The target is a pilus assembly protein N-terminal domain-containing protein from Rhodobacterales.

Target sequence: MRYIAHIGLSLCLSLPVGADQVQDNLMIPIIESEGSLVQLEHAASTVFVADPNIASLQVVSNKTVFVLAHMVGKTTLYALDENDDIILQKEIVVHKSLQHLQQQLREQSGS

Starting nanobody, numbered sequentially: DVQLQASGGGSVQAGGSLRLSCVASQNIVSTYPMGWYRQVPGSQRERVALILATYIAYAGSVEGRFTISRDNAKNSIYLQMNNLKPEDSAVYYCRASYNRAYWGQGTQVTVSS

The predicted pose of the binder on its target:
């Protein structure tokens, strides 16, 4: 079920202020082939991703963008206001899912 | 603070070319939004071109005729303006968005028909 996996994984990875999460304000972890909603504190007029092969976005509103992860890797999400000033600059980190690894391990153990 | 020094304006006949230059006093052109804006008397300043990282955007009225570029070693941005039209006449400003907006002094571009 794609919705449940997207929501659950994004929420787990976005937990604030944890021993596991250094600089949560500076990065957005997303599992390959999943997405994350990103809220902006201020209205954006321009939003883009530096490497569209790693992640793409869809503008939901002037304060909300959906980031879809394509390939494992790192890139940067930029949001600019109407004056072309940066209002968000965050690293997007795309990684493989634990579920995919667990399925590969089950297939290897095959019995 | 950042200081921006713009140059390259002048008078040219329609169809001609000009190249604007803007030098920043700090090493910012590779990592912060930089751009060219223009203003005619009585109007608001409008964005002509923006460059940030791999992203480049142009005003629709200049797309295909103007090219923004940068030279990180010289801490500079440029605007190559080709096939100029009388409606391109304006004061052109370079702008950097570092910790706030910084503006260069304007340079006048005048295109006569």
């Amino acid at each position: 079920m794609r919705y449940i996996a997207h929501i659950g994984l994004s929420l787990c990875l976005s937990l604030p202020v944890g021993a596991d999460q250094v600089q949560d304000n500076l990065m957005i972890p997303i599992i390959e082939s999943e997405g994350s909603l990103v809220q902006l504190e201020h209205a954006a007029s321009t939003v883009f991703v530096a490497d569209p092969n790693i992640a793409s976005l869809q503008v939901v509103s002037n304060k909300t963008v959906f980031v879809l992860a394509h390939m494992v890797g790192k890139t940067t999400l930029y949001a600019l206001d109407e004056n072309d000033d940066i209002i968000l600059q965050k690293e997007i980190v795309v990684h493989k899912s634990l579920q995919h690894l667990q399925q590969q391990l089950r297939e290897q153990s095959g019995s | 603070d950042v200081q921006l020094q713009a140059s390259g304006g002048g008078s040219v006949q329609a169809g001609g070319s000009l190249r604007l230059s803007c030098v920043a006093s700090q090493n910012i052109v590779s990592t912060y939004p930089m751009g060219w804006y223009r203003q005619v008397p009585g109007s608001q300043r409008e964005r002509v071109a923006l460059i940030l990282a791999t992203y480049i955007a142009y005003a629709g009225s200049v797309e295909g005729r103007f090219t923004i570029s940068r030279d990180n070693a010289k801490n500079s941005i440029y605007l190559q303006m080709n096939n100029l039209k009388p409606e391109d006449s304006a004061v052109y400003y370079c702008r950097a968005s570092y910790n706030r907006a910084y503006w260069g002094q304007g340079t006048q571009v005048t295109v006569s028909s």

All structures and changes in binding described here are predicted, not measured.

The binder's A53, in CDR2, only grazes target Y78. What does A53S do?

Prediction: It is predicted to strengthen binding, and this candidate becomes the incumbent, the design on which further substitutions are made. Serine rests against Y78, probably filling a small gap.

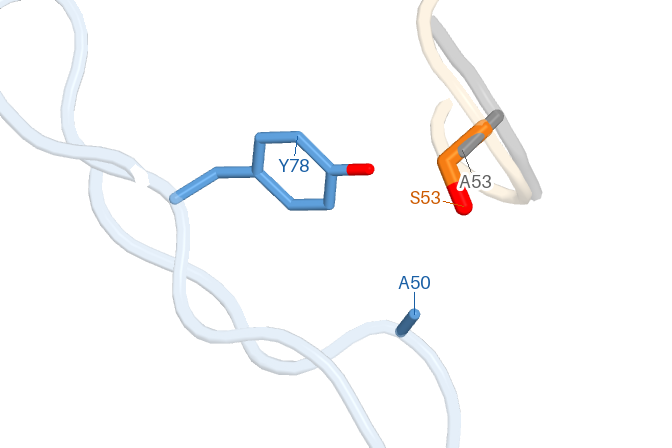
A53S with target A50 and Y78, showing the old side chain in gray, the new in orange and target residues in blue. In every panel, a dashed line is a polar contact in that particular model; the text goes by what most predictions agree on, which may be fewer bonds.

In CDR1, P33 lies against target I86. How does P33T fare?

Prediction: The substitution is predicted to be helpful and is kept. T33 hydrogen-bonds to the backbone of target D84, as proline's side chain cannot. Binder Y98 also gains packing and a backbone hydrogen bond with target I86, plus a hydrogen bond to target Q89, suggesting that CDR3 settles closer.

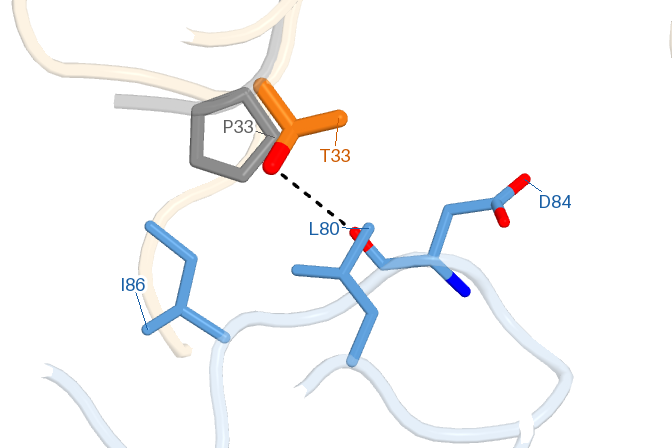
P33T with target L80, D84 and I86.

What follows from L50Y, at a CDR2 leucine that touches target D84?

Prediction: Binding is predicted to weaken, so L50 stays. Tyrosine reaches target L80 as well as D84, but its rigid ring may sit poorly beside the carboxylate.

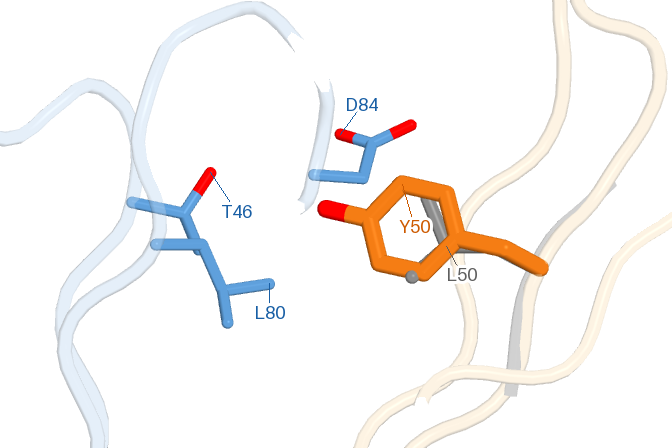
L50Y with target T46, L80 and D84.

CDR3's Y98 meets target I86 through both ring and backbone and hydrogen-bonds to target Q89. What is the effect of Y98H?

Prediction: It is predicted to be harmless but no gain, and is not adopted. Histidine retains only the backbone bond, so the tyrosine's side-chain contacts seem to add little.

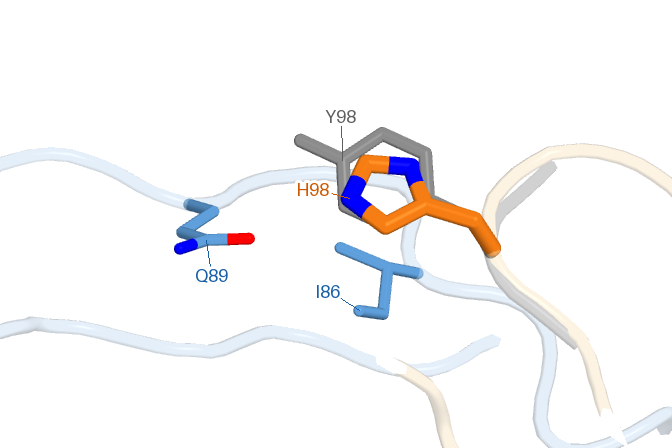
Y98H with target I86 and Q89.

S53 in CDR2 rests on target Y78. How does S53Y compare?

Prediction: Tyrosine is predicted to destabilize the complex greatly and is dropped. No reliable binding geometry emerges; a space that suits serine is probably too tight for a ring.

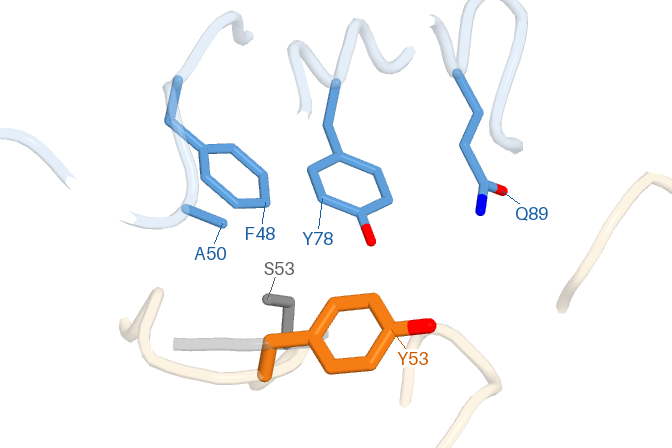
S53Y with target F48, A50, Y78 and Q89.

CDR2's L52 contacts target F48, Y78, L80 and I86, while CDR3's R95 hydrogen-bonds to the backbone of target N83 and forms a salt bridge with target D85. What about L52I with R95N?

Prediction: The pair is predicted to be very harmful, and the incumbent stands. The binder's placement is uncertain. Altered hydrophobic fit, lost positive charge or both could be responsible.

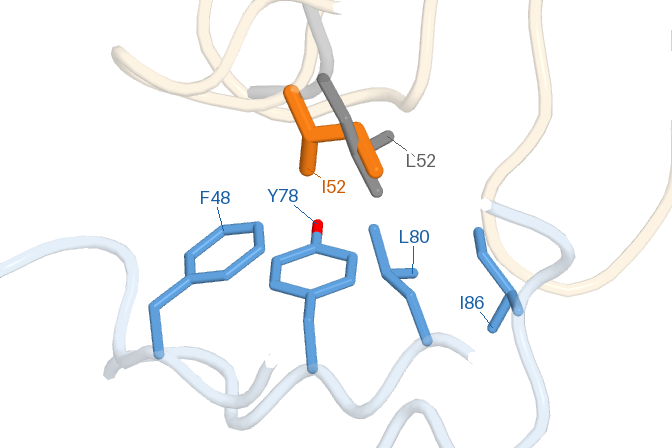
L52I with target F48, Y78, L80 and I86.

Suppose R95N, at that same contact with target N83 and D85, comes with S53F, where serine touches target Y78. What then?

Prediction: This candidate is predicted to weaken binding sharply and is set aside without a dependable structure. Crowding at binder position 53 would agree with S53Y, but neither substitution is isolated.

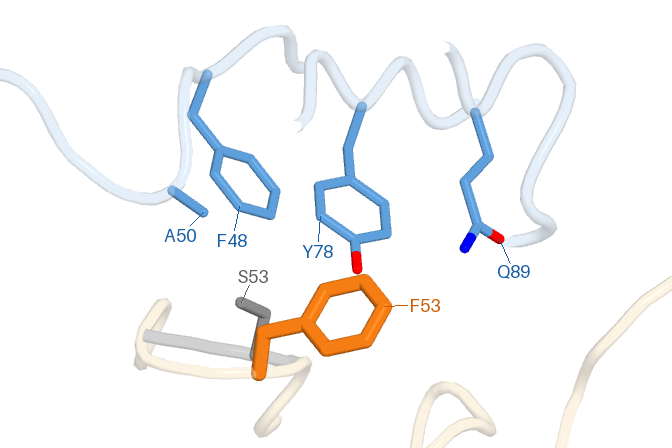
S53F, overlaid on the incumbent's pose, with target F48, A50, Y78 and Q89.

Binder L52 sits among target F48, Y78, L80 and I86. What does L52R do?

Prediction: Arginine is predicted to be very harmful, so leucine remains. The new contacts cannot be assigned, but burying a charge in this hydrophobic patch is probably costly.

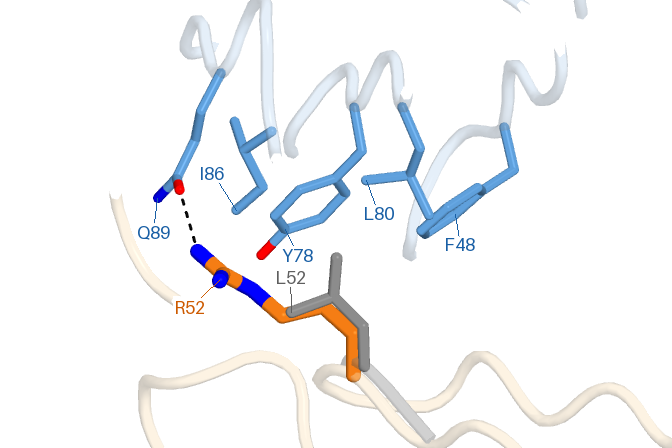
L52R with target F48, Y78, L80, I86 and Q89.

Y55 in CDR2 lies on target T46 and F48, and S97 in CDR3 hydrogen-bonds to target D85. How do Y55E and S97R fare together?

Prediction: They are predicted to destabilize the complex severely and are discarded. With no trustworthy structure, the cause is open: glutamate may suit F48 poorly, or arginine may crowd the target's loop.

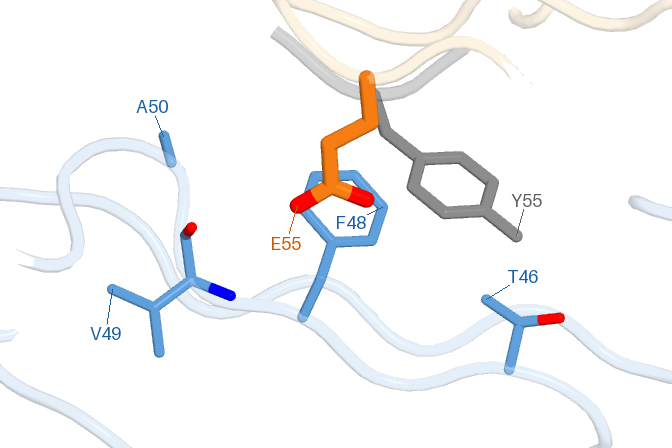
Y55E, overlaid on the incumbent's pose, with target T46, F48, V49 and A50.

What happens with R95A alone, at the CDR3 arginine that engages target N83 and D85?

Prediction: Binding is predicted to weaken greatly, and R95 is retained. No clear bound arrangement is found. Alanine can supply neither the hydrogen bond nor the salt bridge, suggesting that arginine anchors the binder to this acidic loop.

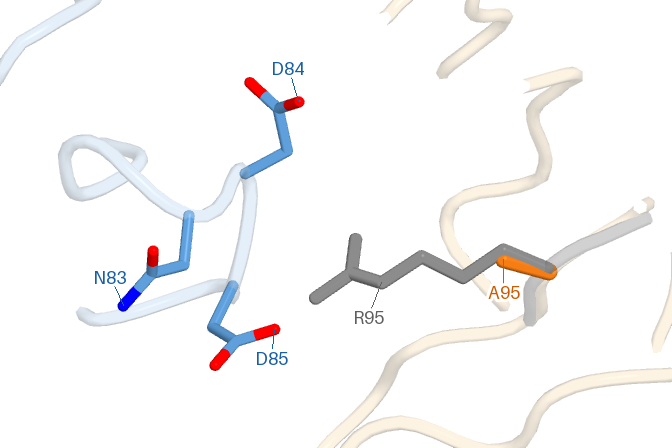
R95A, overlaid on the incumbent's pose, with target N83, D84 and D85.

Within CDR2, L50 touches target D84 and Y55 covers target T46 and F48. What comes of L50H plus Y55L?

Prediction: The combination is predicted to be very harmful and is not kept. Its interface is unresolved. Leucine may be unable to replace a flat aromatic face, and histidine may fit position 50 as awkwardly as tyrosine.

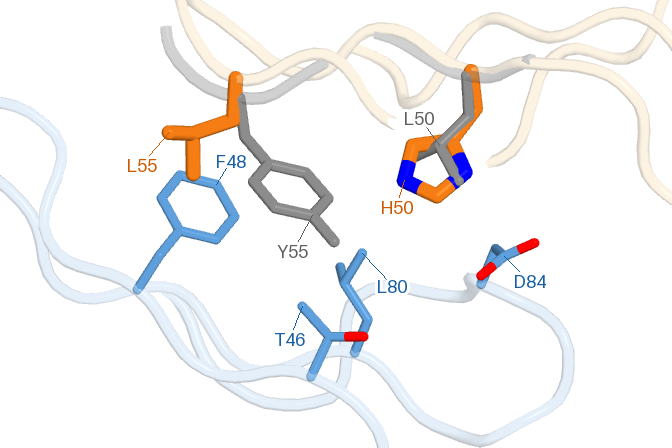
Y55L and L50H, overlaid on the incumbent's pose, with target T46, F48, L80 and D84.

Binder T33 bonds to the backbone of target D84, and binder Y98 engages target I86 and Q89. What is the effect of T33L with Y98M?

Prediction: They are predicted to weaken binding, leaving the incumbent unchanged. L33 trades its hydrogen bond for contact with target L80 and I86, which binder L52 loses, and M98 only brushes I86 and Q89. Binder Y37 and R95 gain contact with D84, while binder R47 stops packing there. The new leucine may simply compete with L52.

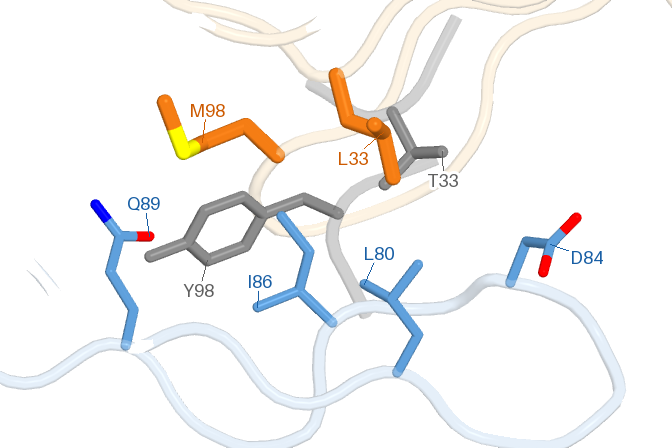
T33L and Y98M with target L80, D84, I86 and Q89.

What if Y55G, at the tyrosine on target T46 and F48, accompanies Y98R, at the one on target I86 and Q89?

Prediction: This is predicted to destabilize the complex greatly, so both tyrosines stay. The binder cannot be placed with confidence. Glycine removes the ring and may loosen CDR2, though this candidate cannot separate that from arginine's effect.

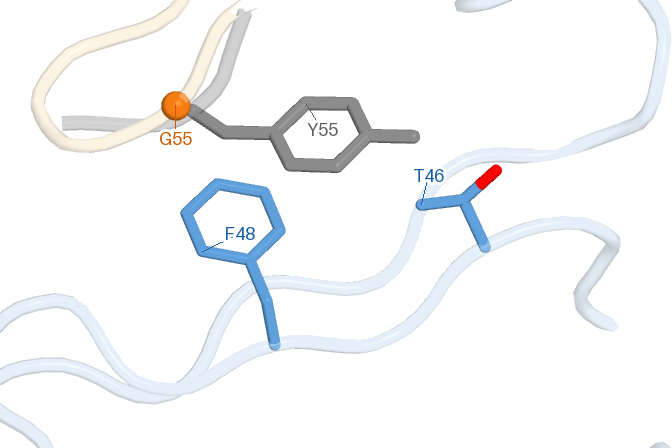
Y55G, overlaid on the incumbent's pose, with target T46 and F48.

CDR2's T54 hydrogen-bonds to the backbone of target A50, next to binder Y55 on target T46 and F48. How do T54N and Y55S perform?

Prediction: Together they are predicted to be very harmful, and are rejected with no reliable contacts to inspect. Every candidate lacking Y55 so far fares badly, which points to its ring, although none changes it alone.

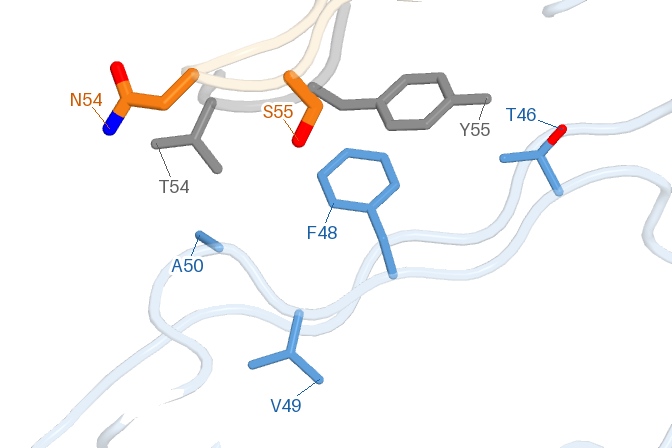
Y55S and T54N, overlaid on the incumbent's pose, with target T46, F48, V49 and A50.

Binder T33 bonds to target D84, and binder S53 touches target Y78. What do T33N and S53T do?

Prediction: They are predicted to weaken binding sharply and are not carried forward. The geometry is uncertain, but since both residues remain polar, at least one site appears sensitive to shape.

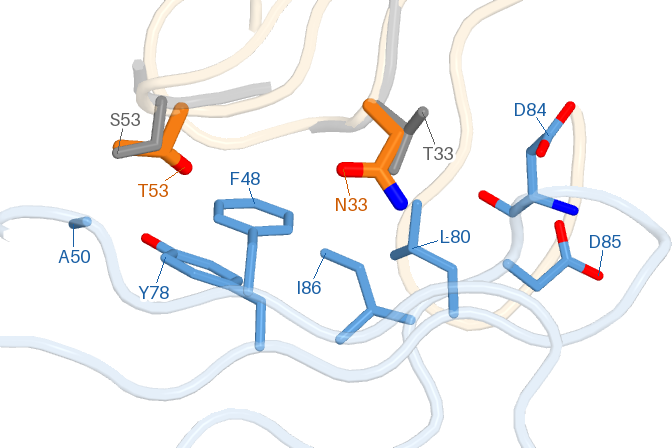
T33N and S53T, overlaid on the incumbent's pose, with target residues including Y78, L80, D84 and I86.

N99 in CDR3 makes only glancing contact with target D85. What about N99P?

Prediction: Proline is predicted to be harmful, so N99 remains. Contact with D85 stays faint and binder T33 gains packing on target D84, but neighboring binder Y98 loses its hydrogen bonds to target I86 and Q89. Proline's constrained backbone probably reshapes CDR3.

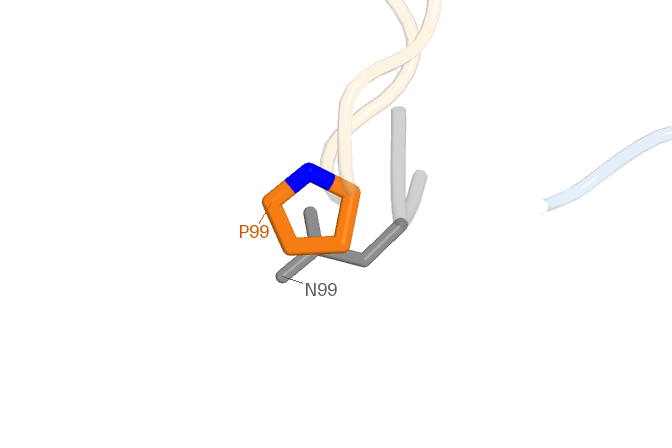
N99P in close-up, with no target residue near enough to draw.

Binder L50 lies against target D84, and binder Y98 against target I86 and Q89. What follows from L50R with Y98R?

Prediction: The pair is predicted to stabilize the complex and joins the incumbent. R50 still touches D84, adding a salt bridge to it and a hydrogen bond to target T46. R98 keeps the I86 contacts but not the Q89 bond. Packing on D84 is gained by binder T33 and lost by binder R47, and binder R95 loses its bridge to target D85. Charge pairing with the acidic loop is a likely benefit, though neither substitution is tested alone.

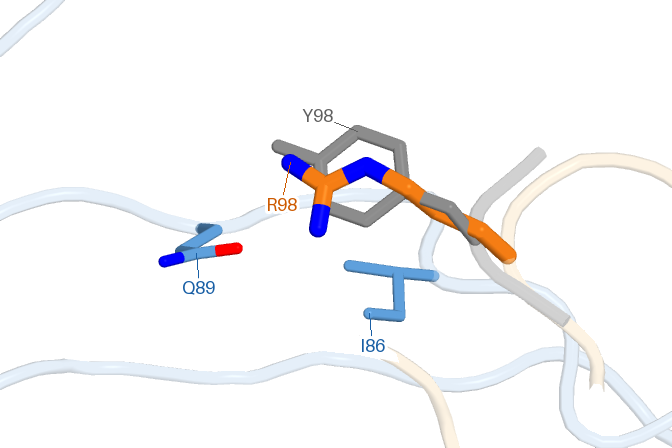
Y98R with target I86 and Q89.

S30 in CDR1 has no lasting target contact, while S97 in CDR3 hydrogen-bonds to target D85. How do S30D and S97L fare?

Prediction: They are predicted to strengthen binding, and both are kept. D30 finds no stable partner, while L97 lies against target D84 and D85. Binder Y55 reaches target L80, and the backbone of binder N99 bonds to D85, although the R50 bond to target T46 and the R98 backbone bond to target I86 disappear. Broader packing may outweigh those losses, but a contribution from D30 cannot be excluded.

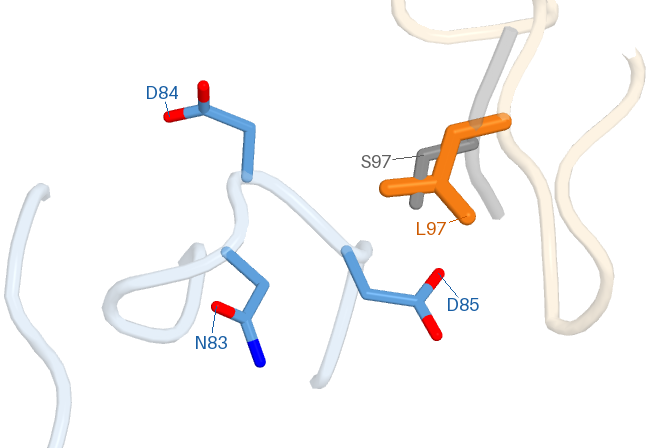
S97L with target N83, D84 and D85.

CDR2's L52 still contacts target F48, Y78, L80 and I86. What does L52I do by itself?

Prediction: It is predicted to weaken binding, and leucine stays. Isoleucine keeps the other contacts but misses L80, probably because it branches closer to the backbone.

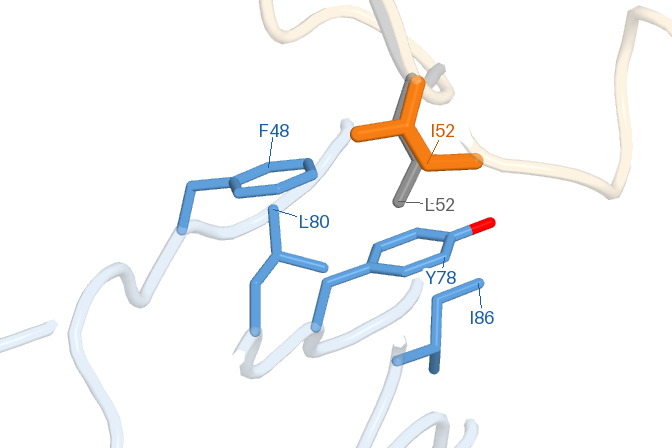
L52I with target F48, Y78, L80 and I86.

The best design carries S30D, P33T, L50R, A53S, S97L and Y98R. Together these are predicted to strengthen binding greatly over the start, with a confidently modelled interface.

Final sequence: DVQLQASGGGSVQAGGSLRLSCVASQNIVDTYTMGWYRQVPGSQRERVARILSTYIAYAGSVEGRFTISRDNAKNSIYLQMNNLKPEDSAVYYCRALRNRAYWGQGTQVTVSS

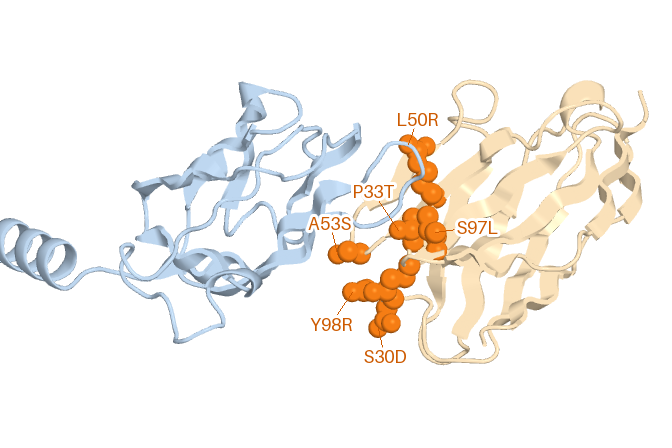
The whole final complex, with the target pale blue, the binder pale orange and side chains that differ from the start as orange spheres.

The predictions favor a binder that covers the target's hydrophobic patch of F48, Y78, L80 and I86 with CDR2: leucine at 52, a small serine at 53 and tyrosine at 55, with T54 bonding to the backbone of target A50. At the target's acidic loop, N83 to D85, they favor positive charge, with binder R95, R50 and framework R47 all pairing with D84 in the final model. Binder T33 adds a hydrogen bond to that loop's backbone and L97 adds packing, while position 98 is more tolerant, its arginine finally bonding to target Q89.

In the binder, the predictions disfavor rings at 50 or 53, arginine or isoleucine at 52, proline at 99 and removal of R95. Replacing Y55 also looks costly, though that evidence comes only from paired substitutions.